Client: The target is NADPH azoreductase from Actinomycetes: MACVLLISGSTREGSVHTAALRTAARFAPAEIDARLYSGLAALPAFLPGDPAPPASVVDLRRQVAAADAVMISTPEYAGALPGSLKNLFDWLVDGGDLTGKPAAWLSVVAPGQDEGARAGLESVLEHGGARLLRAGCVRVPLDVRAVDERGLVDDPLLHRAVQDVVQALIRSLAGPRPQPSWQVHSSVYPVITRNDAPSFVRRPDFR

The starting nanobody, numbered sequentially along its chain, is: EVQLVESGGGLVQAGGSLRLSCVASGITVESSMLAWYRQPPGNERDWVATIYKDFTLYADSVKGRFTVSRDNAKNTLYLQMNSLEPEDTATYYCWDYDNKIWGQGTLVTVSS

Here is the predicted structure of the unmutated complex.
């Protein structure tokens, strides 16, 4: 059973990013143990080379070390990663905690609405030595109103995406096998057809 | 207590068909997210199909050959398996996503 640490870049109540990851954890396929990281807002500002990091940082690093993979879903604030999430990555990069770690992102906004955040995320993962799993990087545009009173999103495309990501992850963890590049790609799940426009809300950058 | 009991496994020739059943208690299959998994001899359990409310999902290896369905009156999940191949030989299990519970499994053997 693979352990997957889910990290939301949002600290807001009702965040669609957090709700999507919570749903993936609640209805995780049997192959994985998915855990939502809950400590983002409590991380202190990054201090380079701290010989005695605070307990919250030690806990973050322990959770990352125990995970076989990390999945991130984040809003875009001010055209980039949220400061809180960038701070989390500053601690992890400084500690070498991402070296060789499989990582992927889950975008829950329409194409073109988070390109700065996604580019920033991929840059910090690369600097940290993480292994970006392209087959696990998926987009499922969600309406923020789809978040229910349990903080979950009951969306069939999200459940399909999570299943596909898990299958890609399990294949990646089974060992080093060459794969033709034409068989490994990022997925964007359909948002609209000619007659079936999905309902979603374009939001300001803060979610 | 949640229980899942699979039945309907057996020996079948390649190209044949078989229907598996998973009788549930302690949950309502109509409102549950449920899956079929299979474990080939000497291998790990592989996902086969999922059903939840109005939608179904299938692994690529079975798409077009297998159909998952349910009978809400009997509280039973089904897997219809058509065009069976020797590679489909496995113990088949049902899985409840919410409670993280397996059934006991039913063995399907597909002969050449």
């Amino acid at each position: 059973m693979a352990c997957v640490l889910l990290i939301s870049g949002s600290t807001r109540e009702g965040s669609v990013h957090t709700a999507a990851l919570r749903t993936a954890a609640r209805f995780a396929p049997a192959e994985i143990d998915a855990r939502l990281y809950s400590g983002l807002a409590a991380l202190p500002a990054f201090l380079p080379g701290d010989p005695a990091p605070p307990a919250s940082v030690v806990d973050l690093r322990r959770q990352v070390a125990a995970a076989d993979a990390v999945m991130i879903s984040t809003p875009e604030y001010a055209g980039a990663l949220p400061g809180s999430l960038k701070n989390l990555f500053d601690w992890l990069v400084d500690g070498g905690d991402l070296t060789g770690k499989p990582a992927a992102w889950l975008s829950v906004v329409a194409p073109g609405q988070d390109e700065g955040a996604r580019a920033g995320l991929e840059s910090v993962l690369e600097h940290g030595g993480a292994r970006l799993l392209r087959a696990g990087c998926v987009r499922v545009p969600l309406d923020v109103r789809a978040v229910d009173e349990r903080g979950l999103v009951d969306d069939p495309l999200l459940h399909r995406a999570v299943q596909d990501v898990v299958q890609a992850l399990i294949r990646s963890l089974a060992g080093p096998r060459p794969q033709p590049s034409w068989q490994v790609h990022s997925s964007v799940y359909p948002v609209i057809t000619r007659n079936d426009a999905p309902s979603f809300v374009r939001r300001p950058d803060f979610r | 207590e949640v229980q899942l009991v699979e039945s309907g496994g057996g020996l079948v020739q390649a190209g044949g068909s078989l229907r598996l059943s998973c009788v549930a208690s302690g949950i309502t299959v109509e409102s549950s997210m449920l899956a079929w998994y299979r474990q080939p001899p000497g291998n790990e359990r592989d996902w086969v199909a999922t059903i939840y409310k109005d939608f179904t999902l299938y692994a690529d290896s079975v798409k077009g050959r297998f159909t998952v369905s349910r009978d809400n009156a009997k509280n039973t999940l089904y897997l219809q398996m058509n065009s069976l191949e020797p590679e489909d030989t496995a113990t088949y299990y049902c899985w409840d996503y919410d409670n993280k519970i397996w059934g006991q499994g039913t063995l399907v053997t597909v002969s050449s």

Consultant: All structures and binding changes discussed here are computed predictions, not observations.

Client: The first trial is Tyr52→Ala in the binder's CDR2. The tyrosine hydrogen-bonds to target Asp154 and packs against it and His159. Would you expect a stronger or weaker binder?

Consultant: Much weaker, by prediction, with no reliable bound pose. Alanine has neither ring nor hydroxyl, so it probably gives up both the packing and the hydrogen bond.

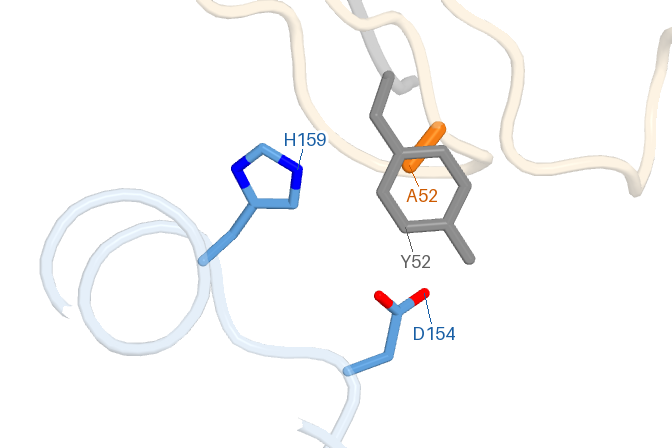
Tyr52→Ala beside target Asp154 and His159, with the old side chain gray, the new one orange and target residues blue. These views use one predicted model apiece and draw its polar contacts as dashes; a bond that most other predictions lack is treated as absent in the text.

Client: In CDR3, Tyr97 lies against target Phe27, Ala28 and Pro29 and hydrogen-bonds to Gln163. Is Tyr97→Glu predicted to bind less or more avidly than the template, our best design so far?

Consultant: Far less avidly, and the model cannot place it convincingly. A charged carboxylate is probably a poor partner for that largely nonpolar patch.

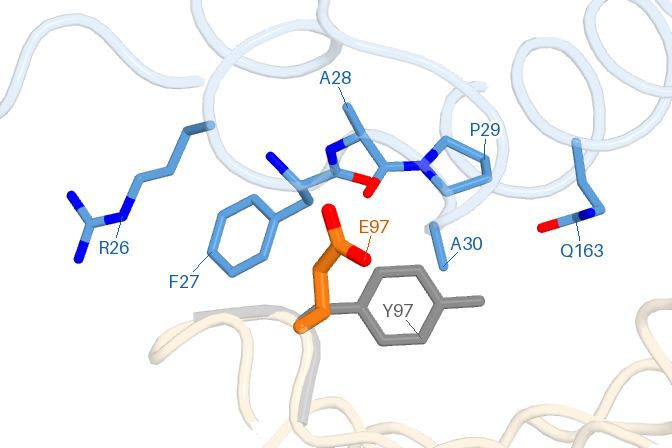
Tyr97→Glu laid onto the earlier pose, with target Arg26 through Ala30 and Gln163.

Client: Phe55 in CDR2 rests on target Pro156 and His159. Which direction does predicted affinity move with Phe55→Tyr?

Consultant: Downward. Tyrosine touches the same residues, so the contacts leave the loss unexplained. Its hydroxyl gains no hydrogen bond to the target and may be costly to accommodate.

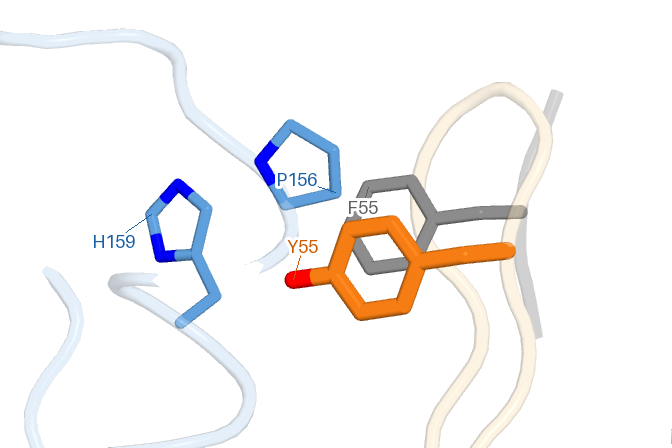
Phe55→Tyr with target Pro156 and His159.

Client: Is modelled binding worse or better with Tyr52→Leu, replacing the ring that meets target Asp154 and His159?

Consultant: Much worse, and no dependable pose emerges. Leucine is hydrophobic but neither flat nor able to donate a side-chain hydrogen bond, which suggests that nonpolar bulk is insufficient here.

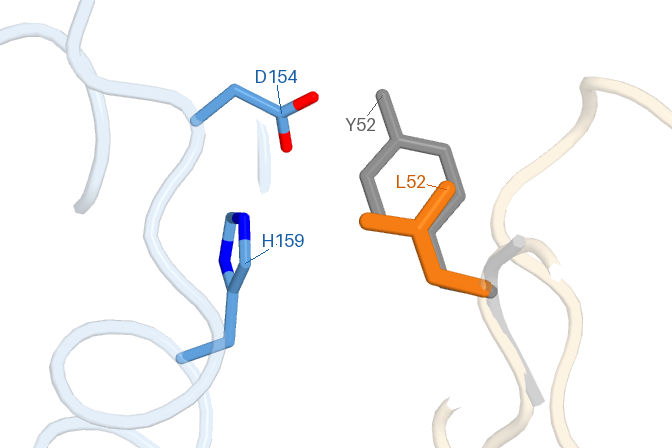
Tyr52→Leu laid onto the earlier pose, with target Asp154 and His159.

Client: Asp98 in CDR3 forms a salt bridge with target Arg26. Should Asp98→Asn be considered a downgrade?

Consultant: No, a predicted upgrade, and it becomes the template. Asparagine hydrogen-bonds to Arg26 and also packs against target Phe27. A neutral amide may sit more comfortably near that ring than a short carboxylate, though the contacts do not settle why it beats a salt bridge.

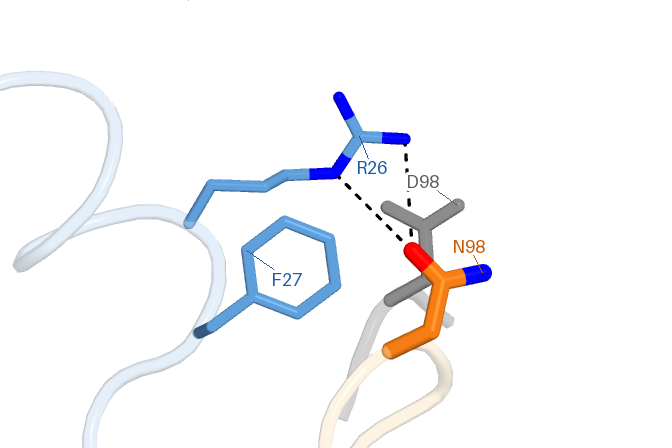
Asp98→Asn with target Arg26 and Phe27.

Client: On this template, Tyr52 is still the partner of target Asp154 and His159. Does Tyr52→Asn make a weaker binder?

Consultant: Yes, far weaker in the prediction. Asparagine keeps the hydrogen bond to Asp154 but loses the packing. The binder also loses its Lys53 salt bridge to Asp154, its Trp47 contact with Gln167 and its Tyr97 contact with Pro29, while its Asp54 comes close to the like-charged Asp154. New contacts from binder Leu57 to His159 and from the Tyr58 backbone to Arg160 do not compensate. I infer that position 52 needs the ring, beyond just a hydrogen bond.

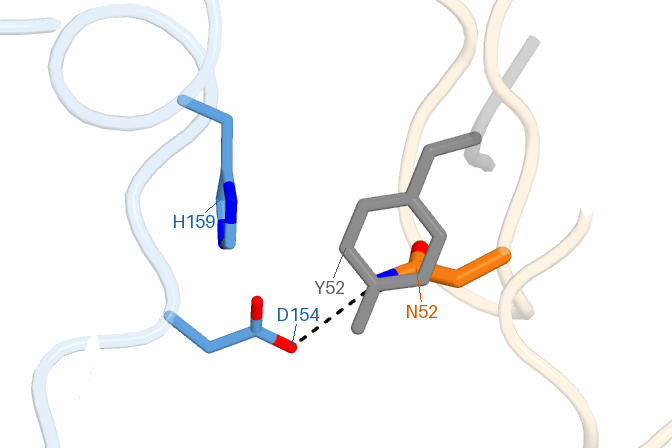
Tyr52→Asn with target Asp154 and His159.

Client: If Phe55→Ala replaces the ring lying on target Pro156 and His159, would you call the result stronger or weaker?

Consultant: Much weaker, as computed, without a trustworthy pose. A methyl group is probably too short to cover those residues.

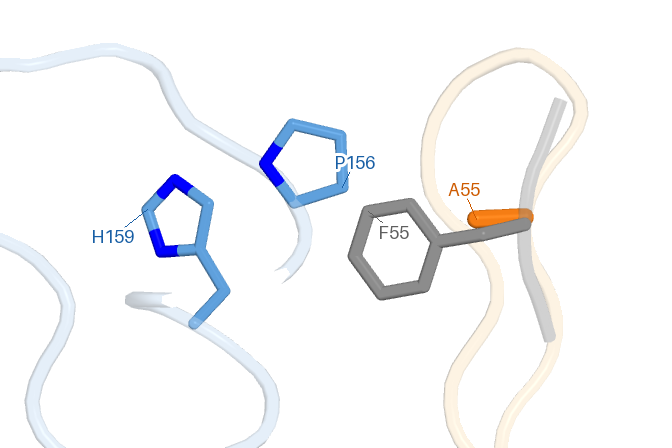
Phe55→Ala laid onto the earlier pose, with target Pro156 and His159.

Client: Take Tyr97→Trp, where tyrosine spans target Phe27 through Pro29 and bonds to Gln163. Does it bind less or more avidly than the template?

Consultant: Far less avidly, the model predicts, and its placement is uncertain. Being aromatic seems insufficient: the larger indole may fit badly, and it lacks the hydroxyl that reaches Gln163.

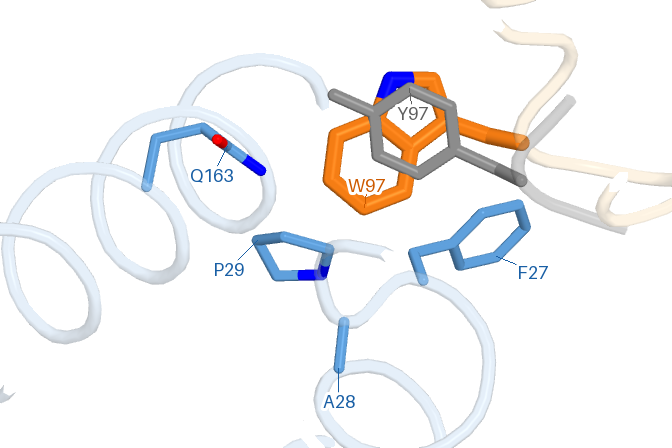
Tyr97→Trp with target Phe27, Ala28, Pro29 and Gln163.

Client: With Asn98 in place, Phe55 still touches target Pro156 and His159. Which way does Phe55→Tyr move the computed affinity now?

Consultant: Downward again, with the same partners. The repeat suggests that the hydroxyl is unwelcome with either residue at 98.

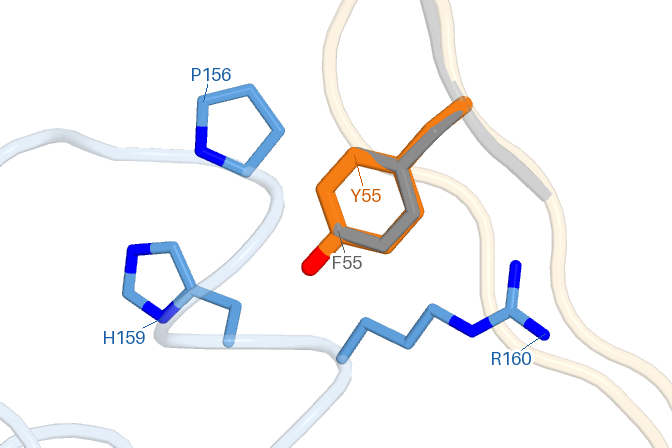
Phe55→Tyr, the old binder laid onto the new pose, with target Pro156, His159 and Arg160.

Client: Is binding worse or better with Phe55→Met, at that same contact with target Pro156 and His159?

Consultant: Better, by prediction, so Met55 joins Asn98 in the template. Methionine keeps both contacts and also reaches target Arg160. Its flexible, nonpolar chain may follow this helix surface more closely than a rigid ring.

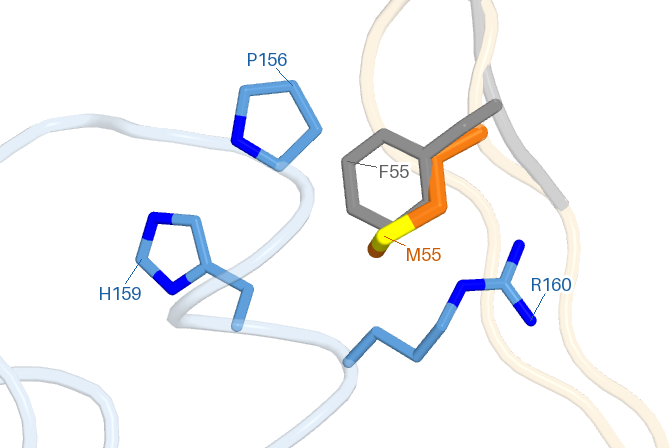
Phe55→Met with target Pro156, His159 and Arg160.

Client: Is Tyr97→Gly a downgrade from this template? It replaces the side chain touching target Phe27, Ala28, Pro29 and Gln163.

Consultant: Yes, a large predicted downgrade, with no credible pose. Glycine offers no side chain for packing or hydrogen bonding, and it may loosen CDR3 as well.

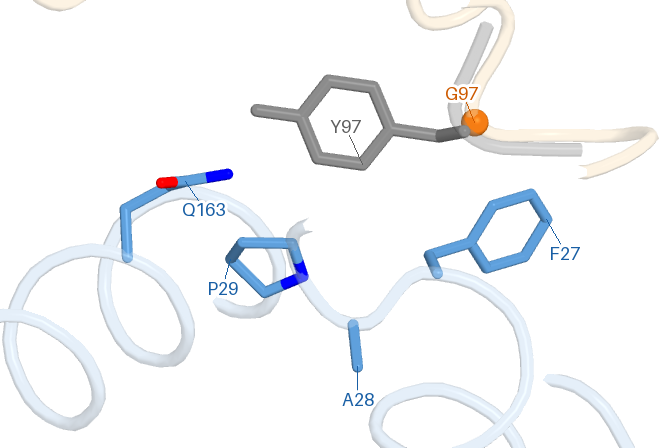
Tyr97→Gly with target Phe27, Ala28, Pro29 and Gln163.

Client: Asn98 hydrogen-bonds to target Arg26 and leans on Phe27. Does Asn98→Glu weaken the binder?

Consultant: No, it is predicted to be stronger, and the template now carries Met55 and Glu98. Glutamate packs against both residues and restores the salt bridge to Arg26. Binder Lys100 gains a hydrogen bond to the backbone of target Ala25, although Met55 loses touch with Arg160. The extra methylene probably lets one side chain both pack and pair its charge.

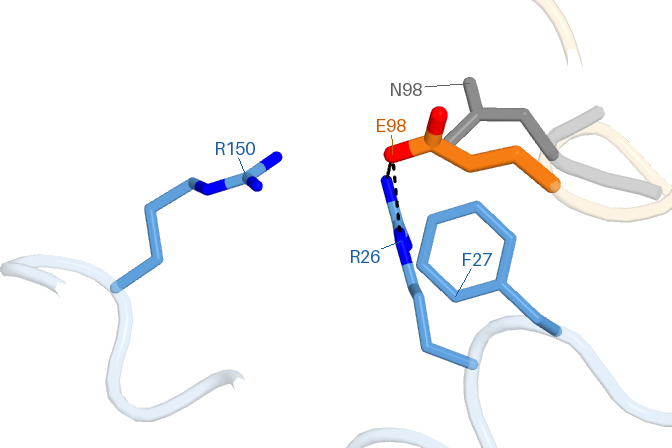
Asn98→Glu with target Arg26, Phe27 and Arg150.

Client: Glu98 now lies along target Arg26 and Phe27, salt-bridged to the arginine. Would Glu98→Met give a stronger or weaker binder?

Consultant: A much weaker one, in the model. Methionine packs on both, and Met55 regains Arg160, but the salt bridge and the Lys100 bond to Ala25 disappear. Similar length apparently cannot make up for losing a polar partner for Arg26.

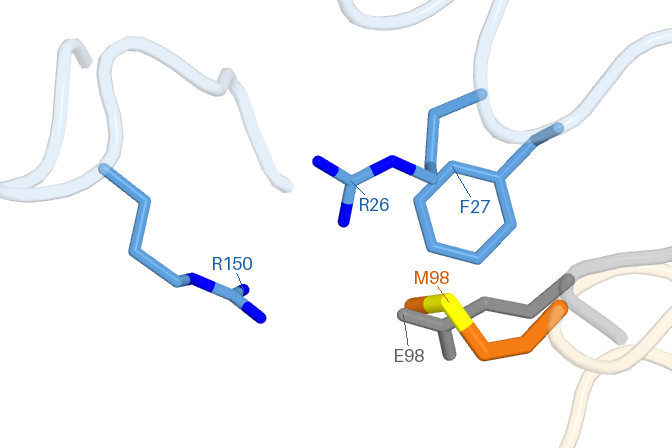
Glu98→Met with target Arg26, Phe27 and Arg150.

Client: Does Glu98→Ile, again replacing the charged contact with target Arg26 and the packing on Phe27, bind less or more avidly?

Consultant: Far less avidly, by prediction. Isoleucine also touches both residues while losing the salt bridge and the Lys100 bond to Ala25. That supports the inference that packing alone falls short here.

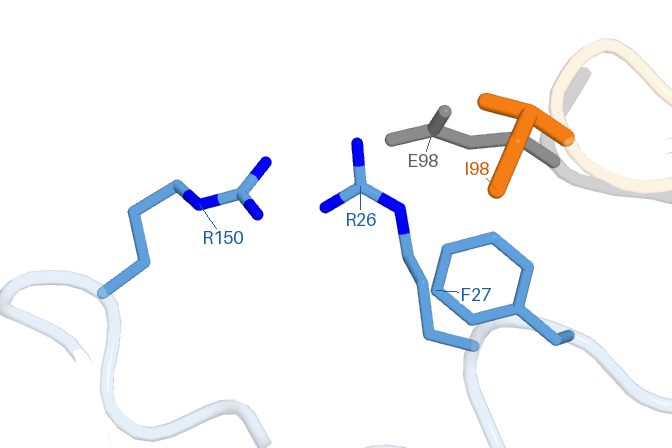
Glu98→Ile with target Arg26, Phe27 and Arg150.

Client: Lys53 in CDR2 makes a salt bridge with target Asp154. Where does affinity move with Lys53→Tyr?

Consultant: Essentially nowhere, as computed, so the template keeps lysine. Tyrosine makes no persistent contact with the target. The bridge therefore seems to contribute little, perhaps because water competes for the charges.

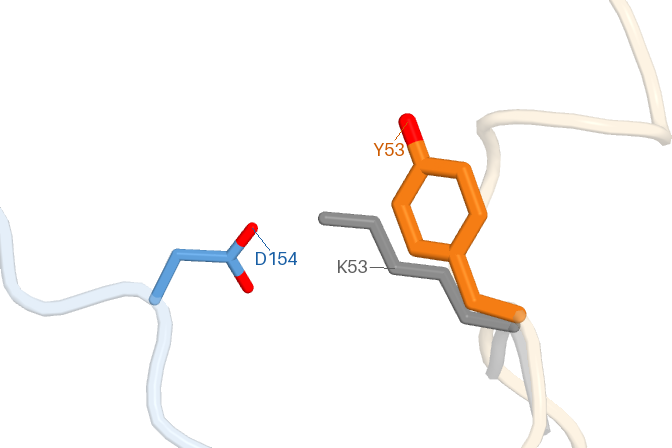
Lys53→Tyr with target Asp154.

Client: Is binding worse or better with Glu98→Asp, at the residue that packs on target Arg26 and Phe27 and pairs with the arginine's charge?

Consultant: Worse, the model says. Aspartate keeps the salt bridge and touches Phe27, but the packing on Arg26 and the Lys100 bond to Ala25 are lost. Reach seems to matter alongside charge.

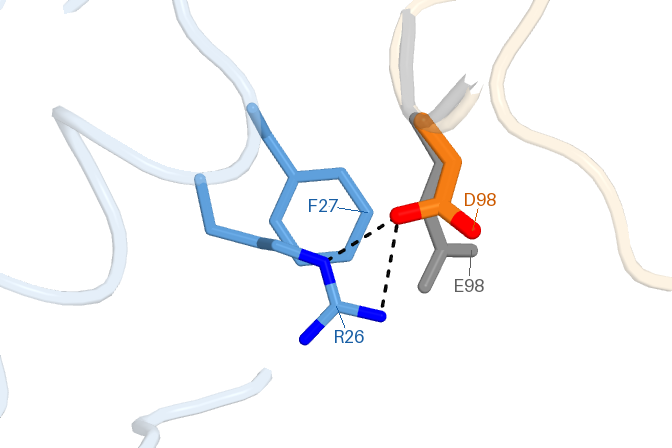
Glu98→Asp, the old binder laid onto the new pose, with target Arg26 and Phe27.

Client: Which design comes out best overall?

Consultant: The one carrying Phe55→Met/Asp98→Glu, predicted to bind far better than the start, with a confidently modelled interface. Its sequence is: EVQLVESGGGLVQAGGSLRLSCVASGITVESSMLAWYRQPPGNERDWVATIYKDMTLYADSVKGRFTVSRDNAKNTLYLQMNSLEPEDTATYYCWDYENKIWGQGTLVTVSS

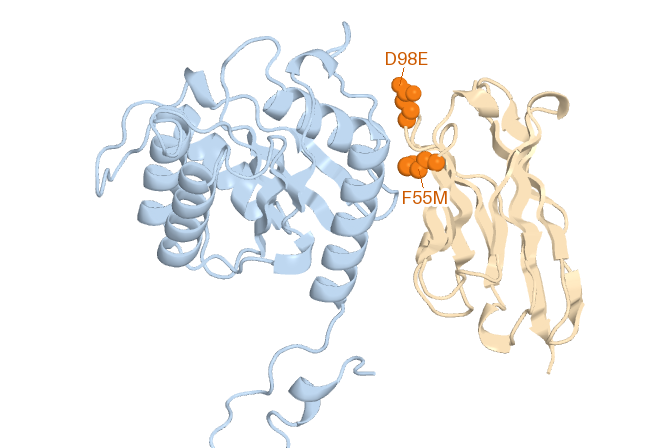
The final complex, target pale blue and binder pale orange, with the replaced side chains as orange spheres.

Client: What does this target want from a binder?

Consultant: The predictions favor tyrosine at binder positions 52 and 97, the first against target Asp154 and His159, the second across Phe27 through Pro29 and bonded to Gln163. Both seem to pair a well-fitting ring with a hydrogen bond, and every replacement tried there fares far worse.

At binder 55, they favor a sizeable nonpolar side chain over Pro156 and His159, with methionine ahead of phenylalanine. At 98, they favor a polar partner for Arg26, ideally glutamate, which also packs against it and Phe27. Position 53 appears more tolerant, on the evidence of one replacement.

Other binder residues complete the modelled interface but go untested: Met33 on Phe27 and His159, Tyr37, Trp95 and Trp102 around Ala30, Trp47 and Leu57 along the helix bearing Gln163, and Lys100 at the backbone of Ala25 and Arg26.

The predictions argue against replacing either key tyrosine, shrinking 55 to alanine or giving it a phenolic hydroxyl, and putting a purely hydrophobic side chain at 98.